The target was gluconokinase from Paracoccaceae.

Target sequence: MQNVTNPSNLCVLVMGPSGVGKSTFAQALANALNANFIEGDDYHPPENRAAMSAGQPLTDEMRMPWLNTLANAVKTSGIGRDTVFTCSALKLRYRDLLRIGIGDLQLLCLSAPRDLIRARMNARQHFMPAELLDSQIEALEIPTSEENPIMLDMSQDLDANIRIAISELTRRQD

Starting nanobody (VHH), numbered sequentially along the chain: DVQLQASGGGSVQAGGSLRLSCVASQNIEDLLVLGWYRQVPGSQRERVALIVDEAILYAGSVEGRFTISRDNAKNSIYLQMNNLKPEDSAVYYCRAVTFSGYWGQGTQVTVSS

Predicted structure:
């Protein structure tokens, strides 16, 4: 029997503000699952990158082409393999757009104390200046239970968070 | 580096059973992830089953038919495959993860109708 109507592969969105550790965590999770890894920020058009580097928040109109392109890439990547992808996805409507384009998602919401995020952004030469962190935290619509998120505290050890993520993913498949 | 030796593949009729084994070169209790993957020509390796601590994650296509287990004393992981179907035919690879992912050499499973 072919499993056409039941997705056989996980699709995991790792969300949170810039600098929270999305890329580091998502790469480690993808390695643990042997999943494809997609860095959502790689799919911004050049005008979005320029605005973010200049410290300008993106408008919803600027995000739409980016989110659509990212969703298509993730959907294509999921044929025949698990996928873990990153996207700040700060607002519910962005997460809904991704769900429409991709289908079912497992949502991992990363958080950390503000000072830890700021330190990580400064140390990594993030293309978005750390000065925008406060605006991202303010814009963040924290997922409620209706979105069934897995909440991860990035002040915890990387391996510990990987164990929590996989344990929660297992529980949800039962 | 973790070295993995997979075995137990073979040919079987649909509805039959096979048990795959994989022996690790080091203590499997120290490893983050243990698992089985499978690959058909022209496709990527797909997850069949993983163990992390006590949590076990199966692919939907094998749930209820396959069972992953481990024997820490023998540094081994196993995949019991029951009610095999032709679409289960593949090369099966065991995998272990620390900071890096390590693969066994693979063992062929062929299920005829």

All structures and changes in binding described here were predicted by computation, and none was confirmed by measurement.

Variant D53→L showed a large loss in predicted affinity relative to the starting design, which served as the first baseline. In the binder's CDR2, D53 had rested against target R163 and formed a salt bridge with it. Leucine is similar in size but uncharged, and the variant could not be placed reliably on the target. Loss of the charge pair was the likely cause.

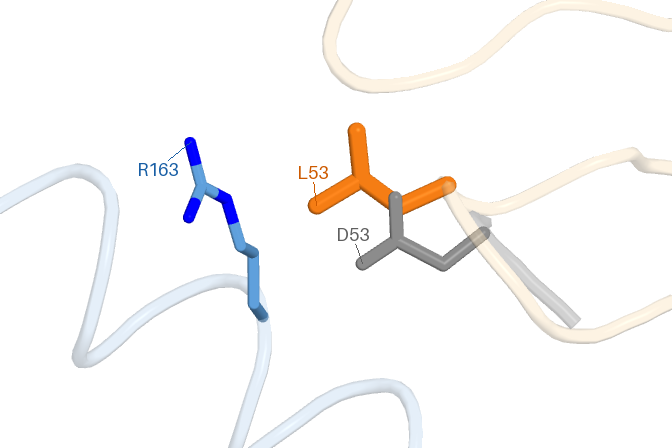
Binder swap D53→L beside target R163, with the old side chain in gray, the new one in orange and the target in blue. In every panel, a dashed line is a polar contact in that particular model; some don't hold up in repeat predictions, and the text doesn't count them.

In this binder, L57→R sharply reduced predicted binding. L57, also in CDR2, had lain against target Q173, and no dependable complex emerged with arginine. A long, charged side chain may have fitted poorly where a compact, nonpolar one had sat.

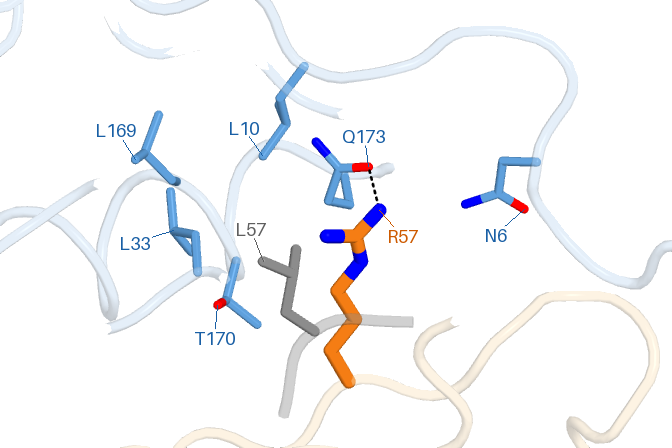
Binder swap L57→R, with target L10, L33, L169, T170 and Q173.

Judged against the baseline, S100→N conferred improved binding in the prediction and was carried forward. This CDR3 position only grazed target N31, whether it held serine or asparagine. An amide offers more hydrogen-bonding options than a hydroxyl, but no new bond appeared at this residue, so its contacts did not explain the gain.

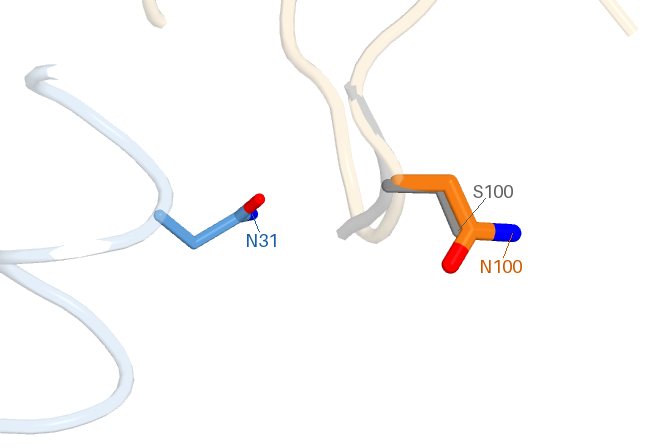
Binder swap S100→N near target N31.

When L32→Y was introduced into the new baseline, computed binding declined steeply. L32 in CDR1 had leaned on target R163, whereas the tyrosine variant had no well-defined binding position. The larger, more rigid ring may have been hard to accommodate against this helical surface.

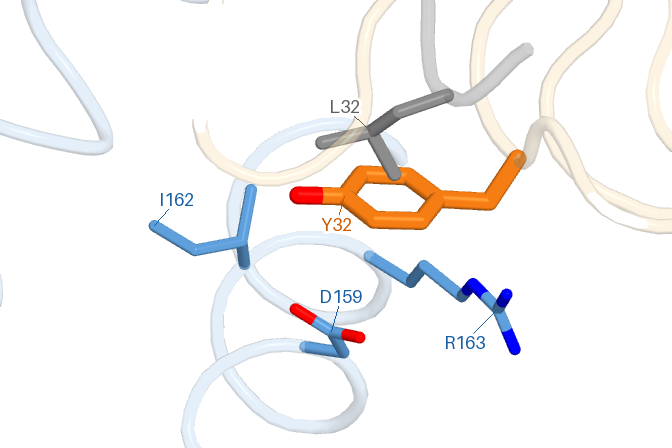
Binder swap L32→Y, with target D159, I162 and R163.

A variant combining L32→Y with G101→S gave a large predicted loss in affinity. In the baseline, binder L32 met target R163, and G101 in CDR3 made only marginal contact with target N31. The new complex was too uncertain for its contacts to be read. Serine evidently did not rescue the tyrosine swap, although its own effect was not isolated.

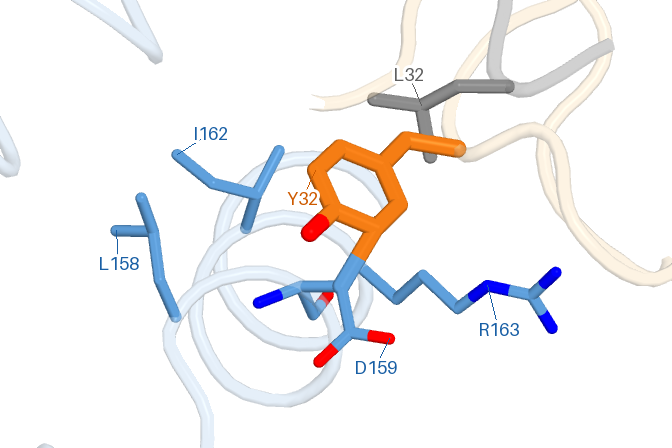
Binder swap L32→Y, with target L158, D159, I162 and R163.

The swap L57→Y greatly reduced modelled binding. The binder's leucine had contacted target Q173, and no reliable placement was found for the tyrosine variant. Because neutral tyrosine fared as poorly as arginine, size or shape seemed a better explanation than charge alone.

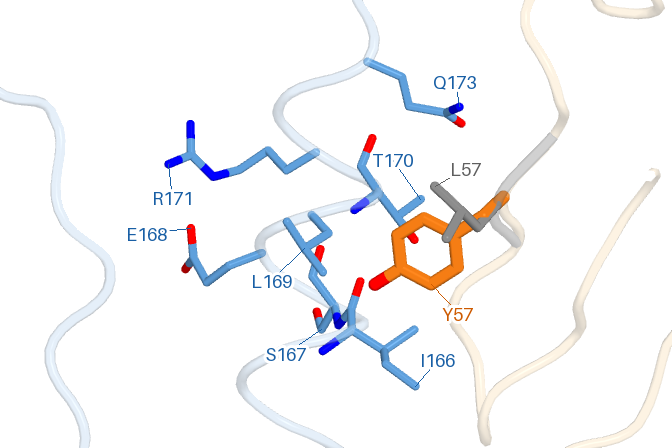
Binder swap L57→Y overlaid on the baseline pose, with target residues including I166, L169, T170 and Q173.

Compared with the baseline, L50→M together with L57→F was predicted to confer much weaker binding. These CDR2 leucines had touched target L33 and Q173, respectively, and the variant yielded no trustworthy complex. Both replacements were nonpolar, so hydrophobicity alone appeared insufficient. The ring at position 57 was a plausible culprit given the earlier swaps there, but the methionine could also have contributed.

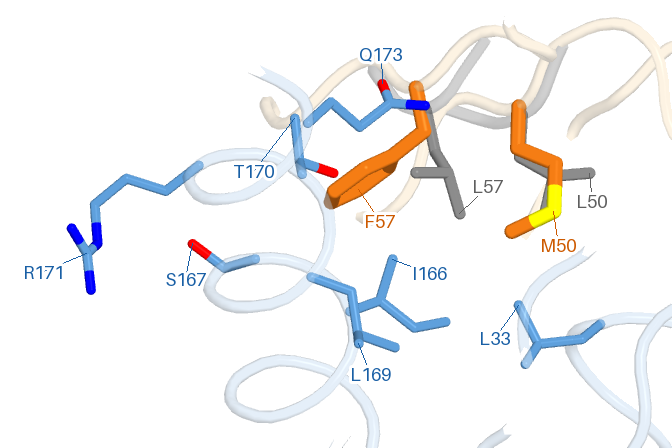
Binder swaps L50→M and L57→F overlaid on the baseline pose, with target residues including L33, I166, T170 and Q173.

When R95→F and N100→Y were introduced together in CDR3, predicted binding fell sharply. Binder R95 had hydrogen-bonded to target N31 and to the backbone of N31 and A32, while also lying against N34. Binder N100 had merely brushed target N31. The variant's placement was unresolved, and although R95 had more interactions to lose, this pair could not separate the two effects.

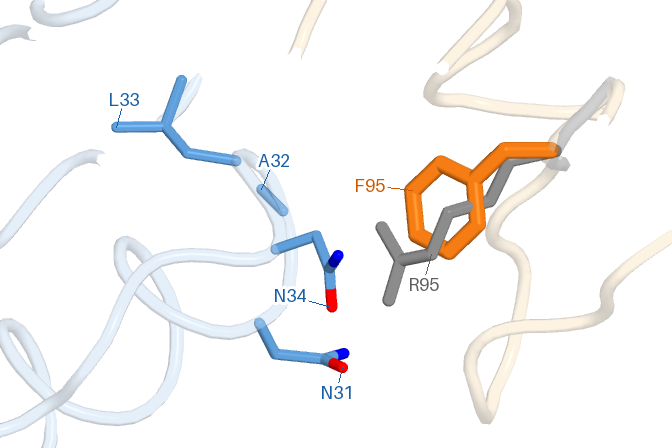
Binder swap R95→F overlaid on the baseline pose, with target N31, A32, L33 and N34.

Variant R95→F, with N100 retained, showed a large loss in computed affinity. It too lacked a credible bound arrangement, so this swap was damaging by itself. Target N31 and A32 lie where a helix gives way to a loop, a setting in which backbone carbonyls are often free to accept hydrogen bonds. Arginine can donate such bonds and phenylalanine cannot, which probably accounted for the loss.

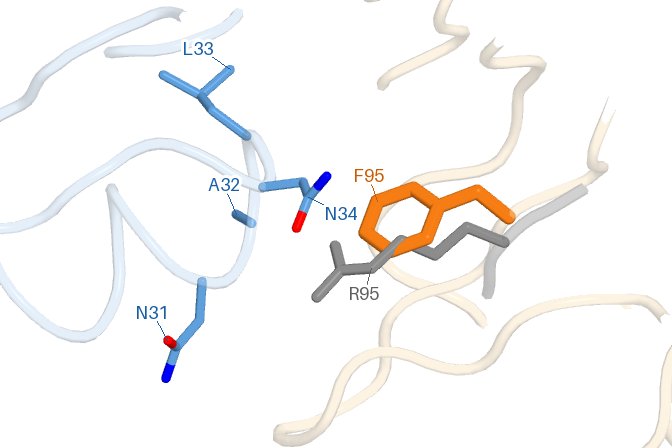
Binder swap R95→F beside target N31, A32, L33 and N34.

In this binder, D53→Y strongly reduced expected binding. Tyrosine removed the charge that had paired with target R163, and the complex could not be modelled with confidence. An aromatic ring can stack on arginine, but nothing suggested that it made up for the salt bridge here.

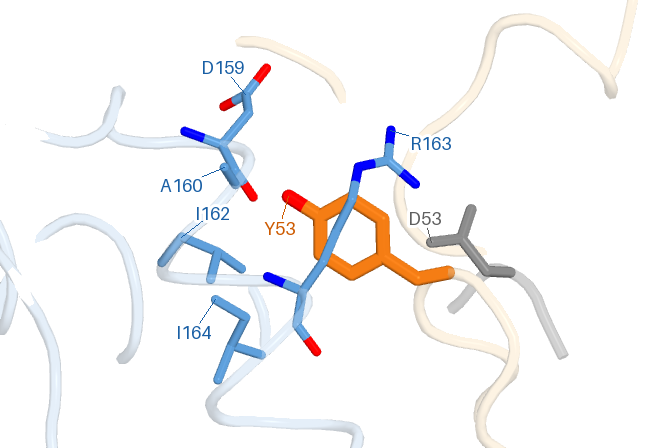
Binder swap D53→Y overlaid on the baseline pose, with target residues including D159, I162 and R163.

Judged against the baseline, Y58→N in CDR2 with F99→S in CDR3 conferred improved predicted binding, and both swaps were kept. Binder position 58 retained its backbone hydrogen bond to target Q173. Position 99 lost its backbone hydrogen bond to target N31 and now only skimmed that residue.

Elsewhere, binder L32 gained contact with target I162, and binder I56 formed a backbone hydrogen bond to target Q173, which binder L57 no longer leaned on. Binder E63 also ceased to sit close to the like-charged target D174. Replacing the aromatic side chains with small polar ones may have let the binder settle with better packing and less repulsion, but neither swap could be credited alone.

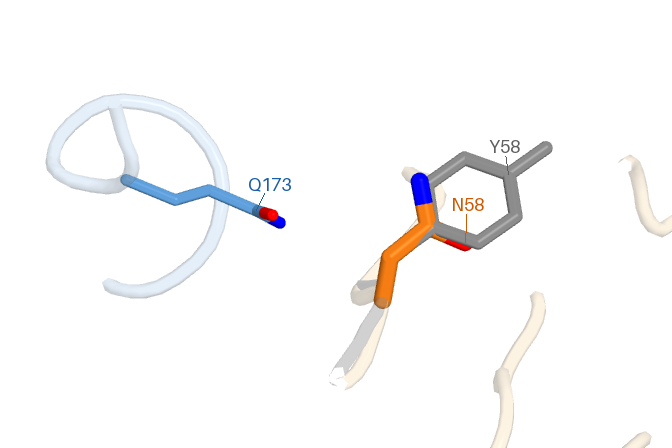
Binder swap Y58→N near target Q173.

When L32→F was introduced into this updated baseline, modelled binding declined greatly. Phenylalanine touched target I162 and R163, as leucine had, and binder L57 gained contact with target T170 and Q173. However, binder V33, R47 and L50 lost their packing against target A32, L10 and L33, respectively. The ring may have shifted the binder away from these nonpolar residues, consistent with the poor tolerance of tyrosine at the same position.

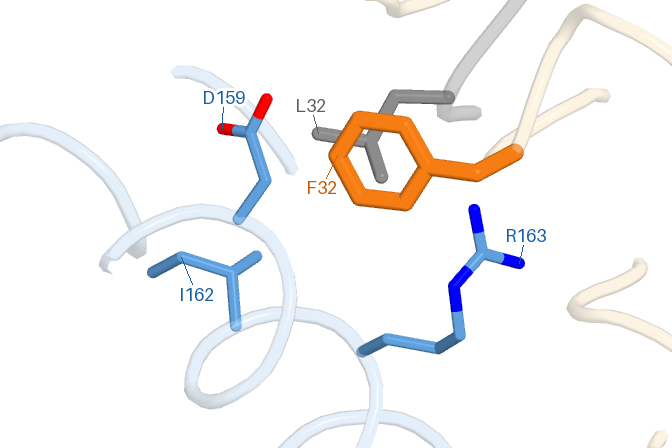
Binder swap L32→F, with target D159, I162 and R163.

Variant D53→E showed a large predicted loss in affinity. Glutamate preserved both the packing and the salt bridge with target R163, but binder V33 and L50 lost their contacts with target A32 and L33. Binder L57 came against target T170 and Q173, and binder E63 was again near target D174. The extra methylene apparently kept the charge pair at the expense of the fit elsewhere. Taken with the leucine and tyrosine variants, this suggested that position 53 needed both negative charge and short reach.

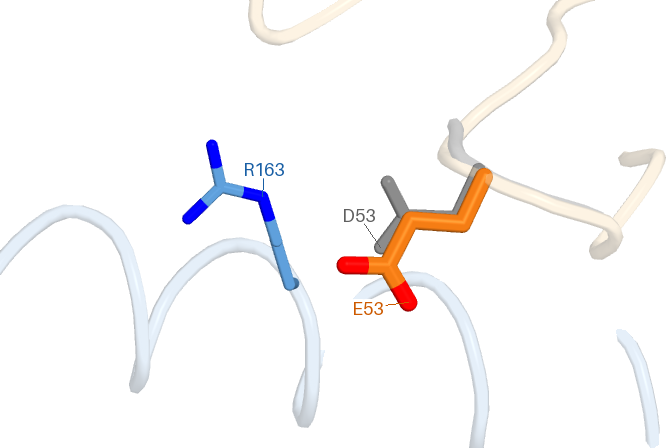
Binder swap D53→E beside target R163.

The swap L50→Y severely reduced computed binding. Binder L50 had made a nonpolar contact with target L33, and the variant had no dependable position on the target. A bulky ring with a polar tip probably suited this leucine-to-leucine contact poorly.

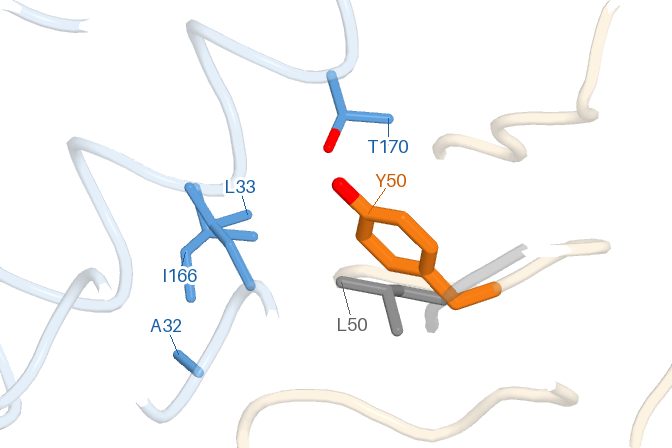
Binder swap L50→Y, with target A32, L33, I166 and T170.

Relative to the baseline, V33→T in CDR1 with V52→A in CDR2 was predicted to improve binding, and both were carried forward. Threonine, close to valine in shape, maintained the contact with target A32 and added a hydrogen bond to its backbone. Binder V52 had touched target R163 and I166, whereas alanine touched only I166. The added bond was a plausible source of the gain, and the smaller residue may have eased the fit against the helix, but the swaps were not tested separately.

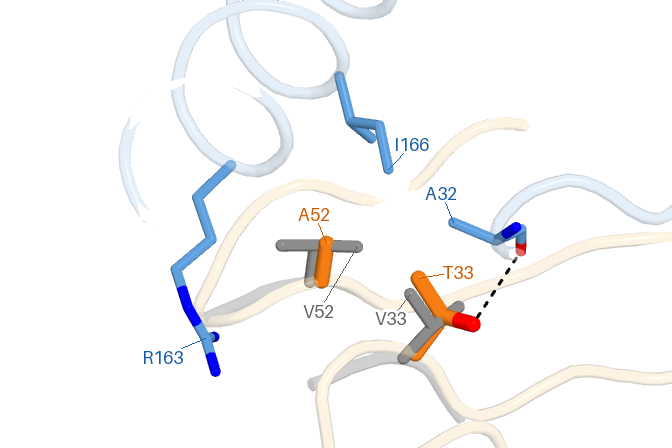
Binder swaps V33→T and V52→A, with target A32, R163 and I166.

When L32→F and the reversion N100→S were introduced into that baseline, predicted binding dropped steeply. Binder L32 had by then been nestled against target D159, I162 and R163, while N100 had scarcely reached target N31. No reliable complex was obtained. The result agreed with the earlier single swaps, which had favored leucine at 32 and asparagine at 100, although the share of each in this loss was unknown.

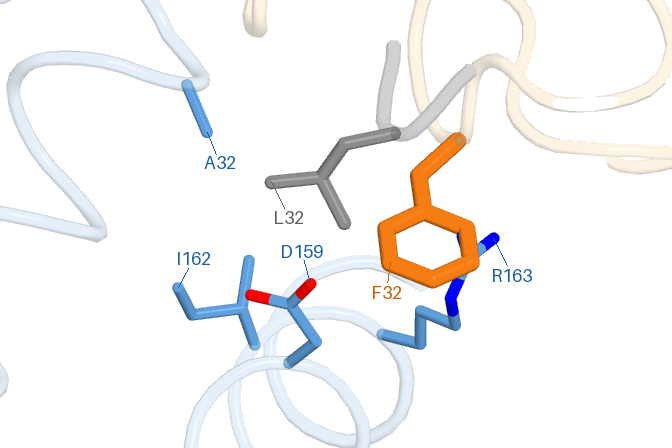
Binder swap L32→F overlaid on the baseline pose, with target A32, D159, I162 and R163.

The best design overall carried V33→T, V52→A, Y58→N, F99→S and S100→N. Its predicted binding was far better than that of the starting nanobody, and its interface was modelled with confidence.

Final sequence: DVQLQASGGGSVQAGGSLRLSCVASQNIEDLLTLGWYRQVPGSQRERVALIADEAILNAGSVEGRFTISRDNAKNSIYLQMNNLKPEDSAVYYCRAVTSNGYWGQGTQVTVSS

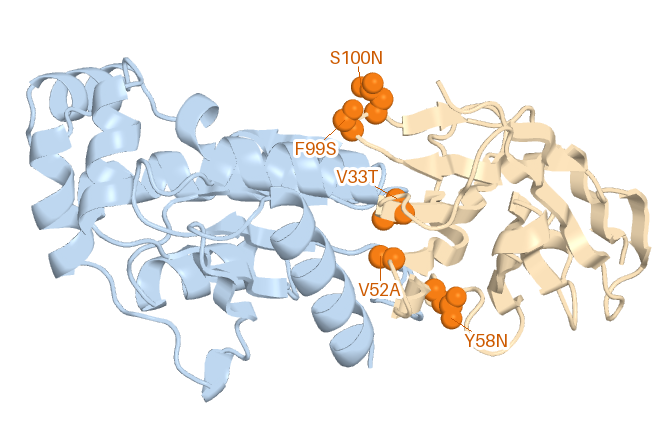
The whole final complex, with the target in pale blue, the binder in pale orange and side chains that differ from the start as orange spheres.

The predictions favored a binder that offered hydrogen-bond donors to the helix end and loop at target N31 to N34. In the best design, binder R95 and the backbone at S99 bonded to target N31, while binder T33 and Y37 bonded to the backbone of target A32 and L33. Binder V97, L50 and W103 supplied packing against target A32, L33 and N34, respectively. Framework Q44 hydrogen-bonded to target R81, and framework R47 formed a salt bridge with target D82, although neither was varied.

Along the target's helical stretch from D159 to Q173, the predictions favored compact binder side chains: leucine at 32 and 57, alanine at 52 alongside the unchanged A55, and specifically aspartate at 53 opposite target R163. Small polar residues suited binder positions 58, 99 and 100, with the caveat that the swaps at 58 and 99, like those at 33 and 52, were supported only as a pair. The changes to avoid were aromatic rings at 32, 50, 53, 57 or 95, arginine at 57, and any neutralizing or lengthening of D53.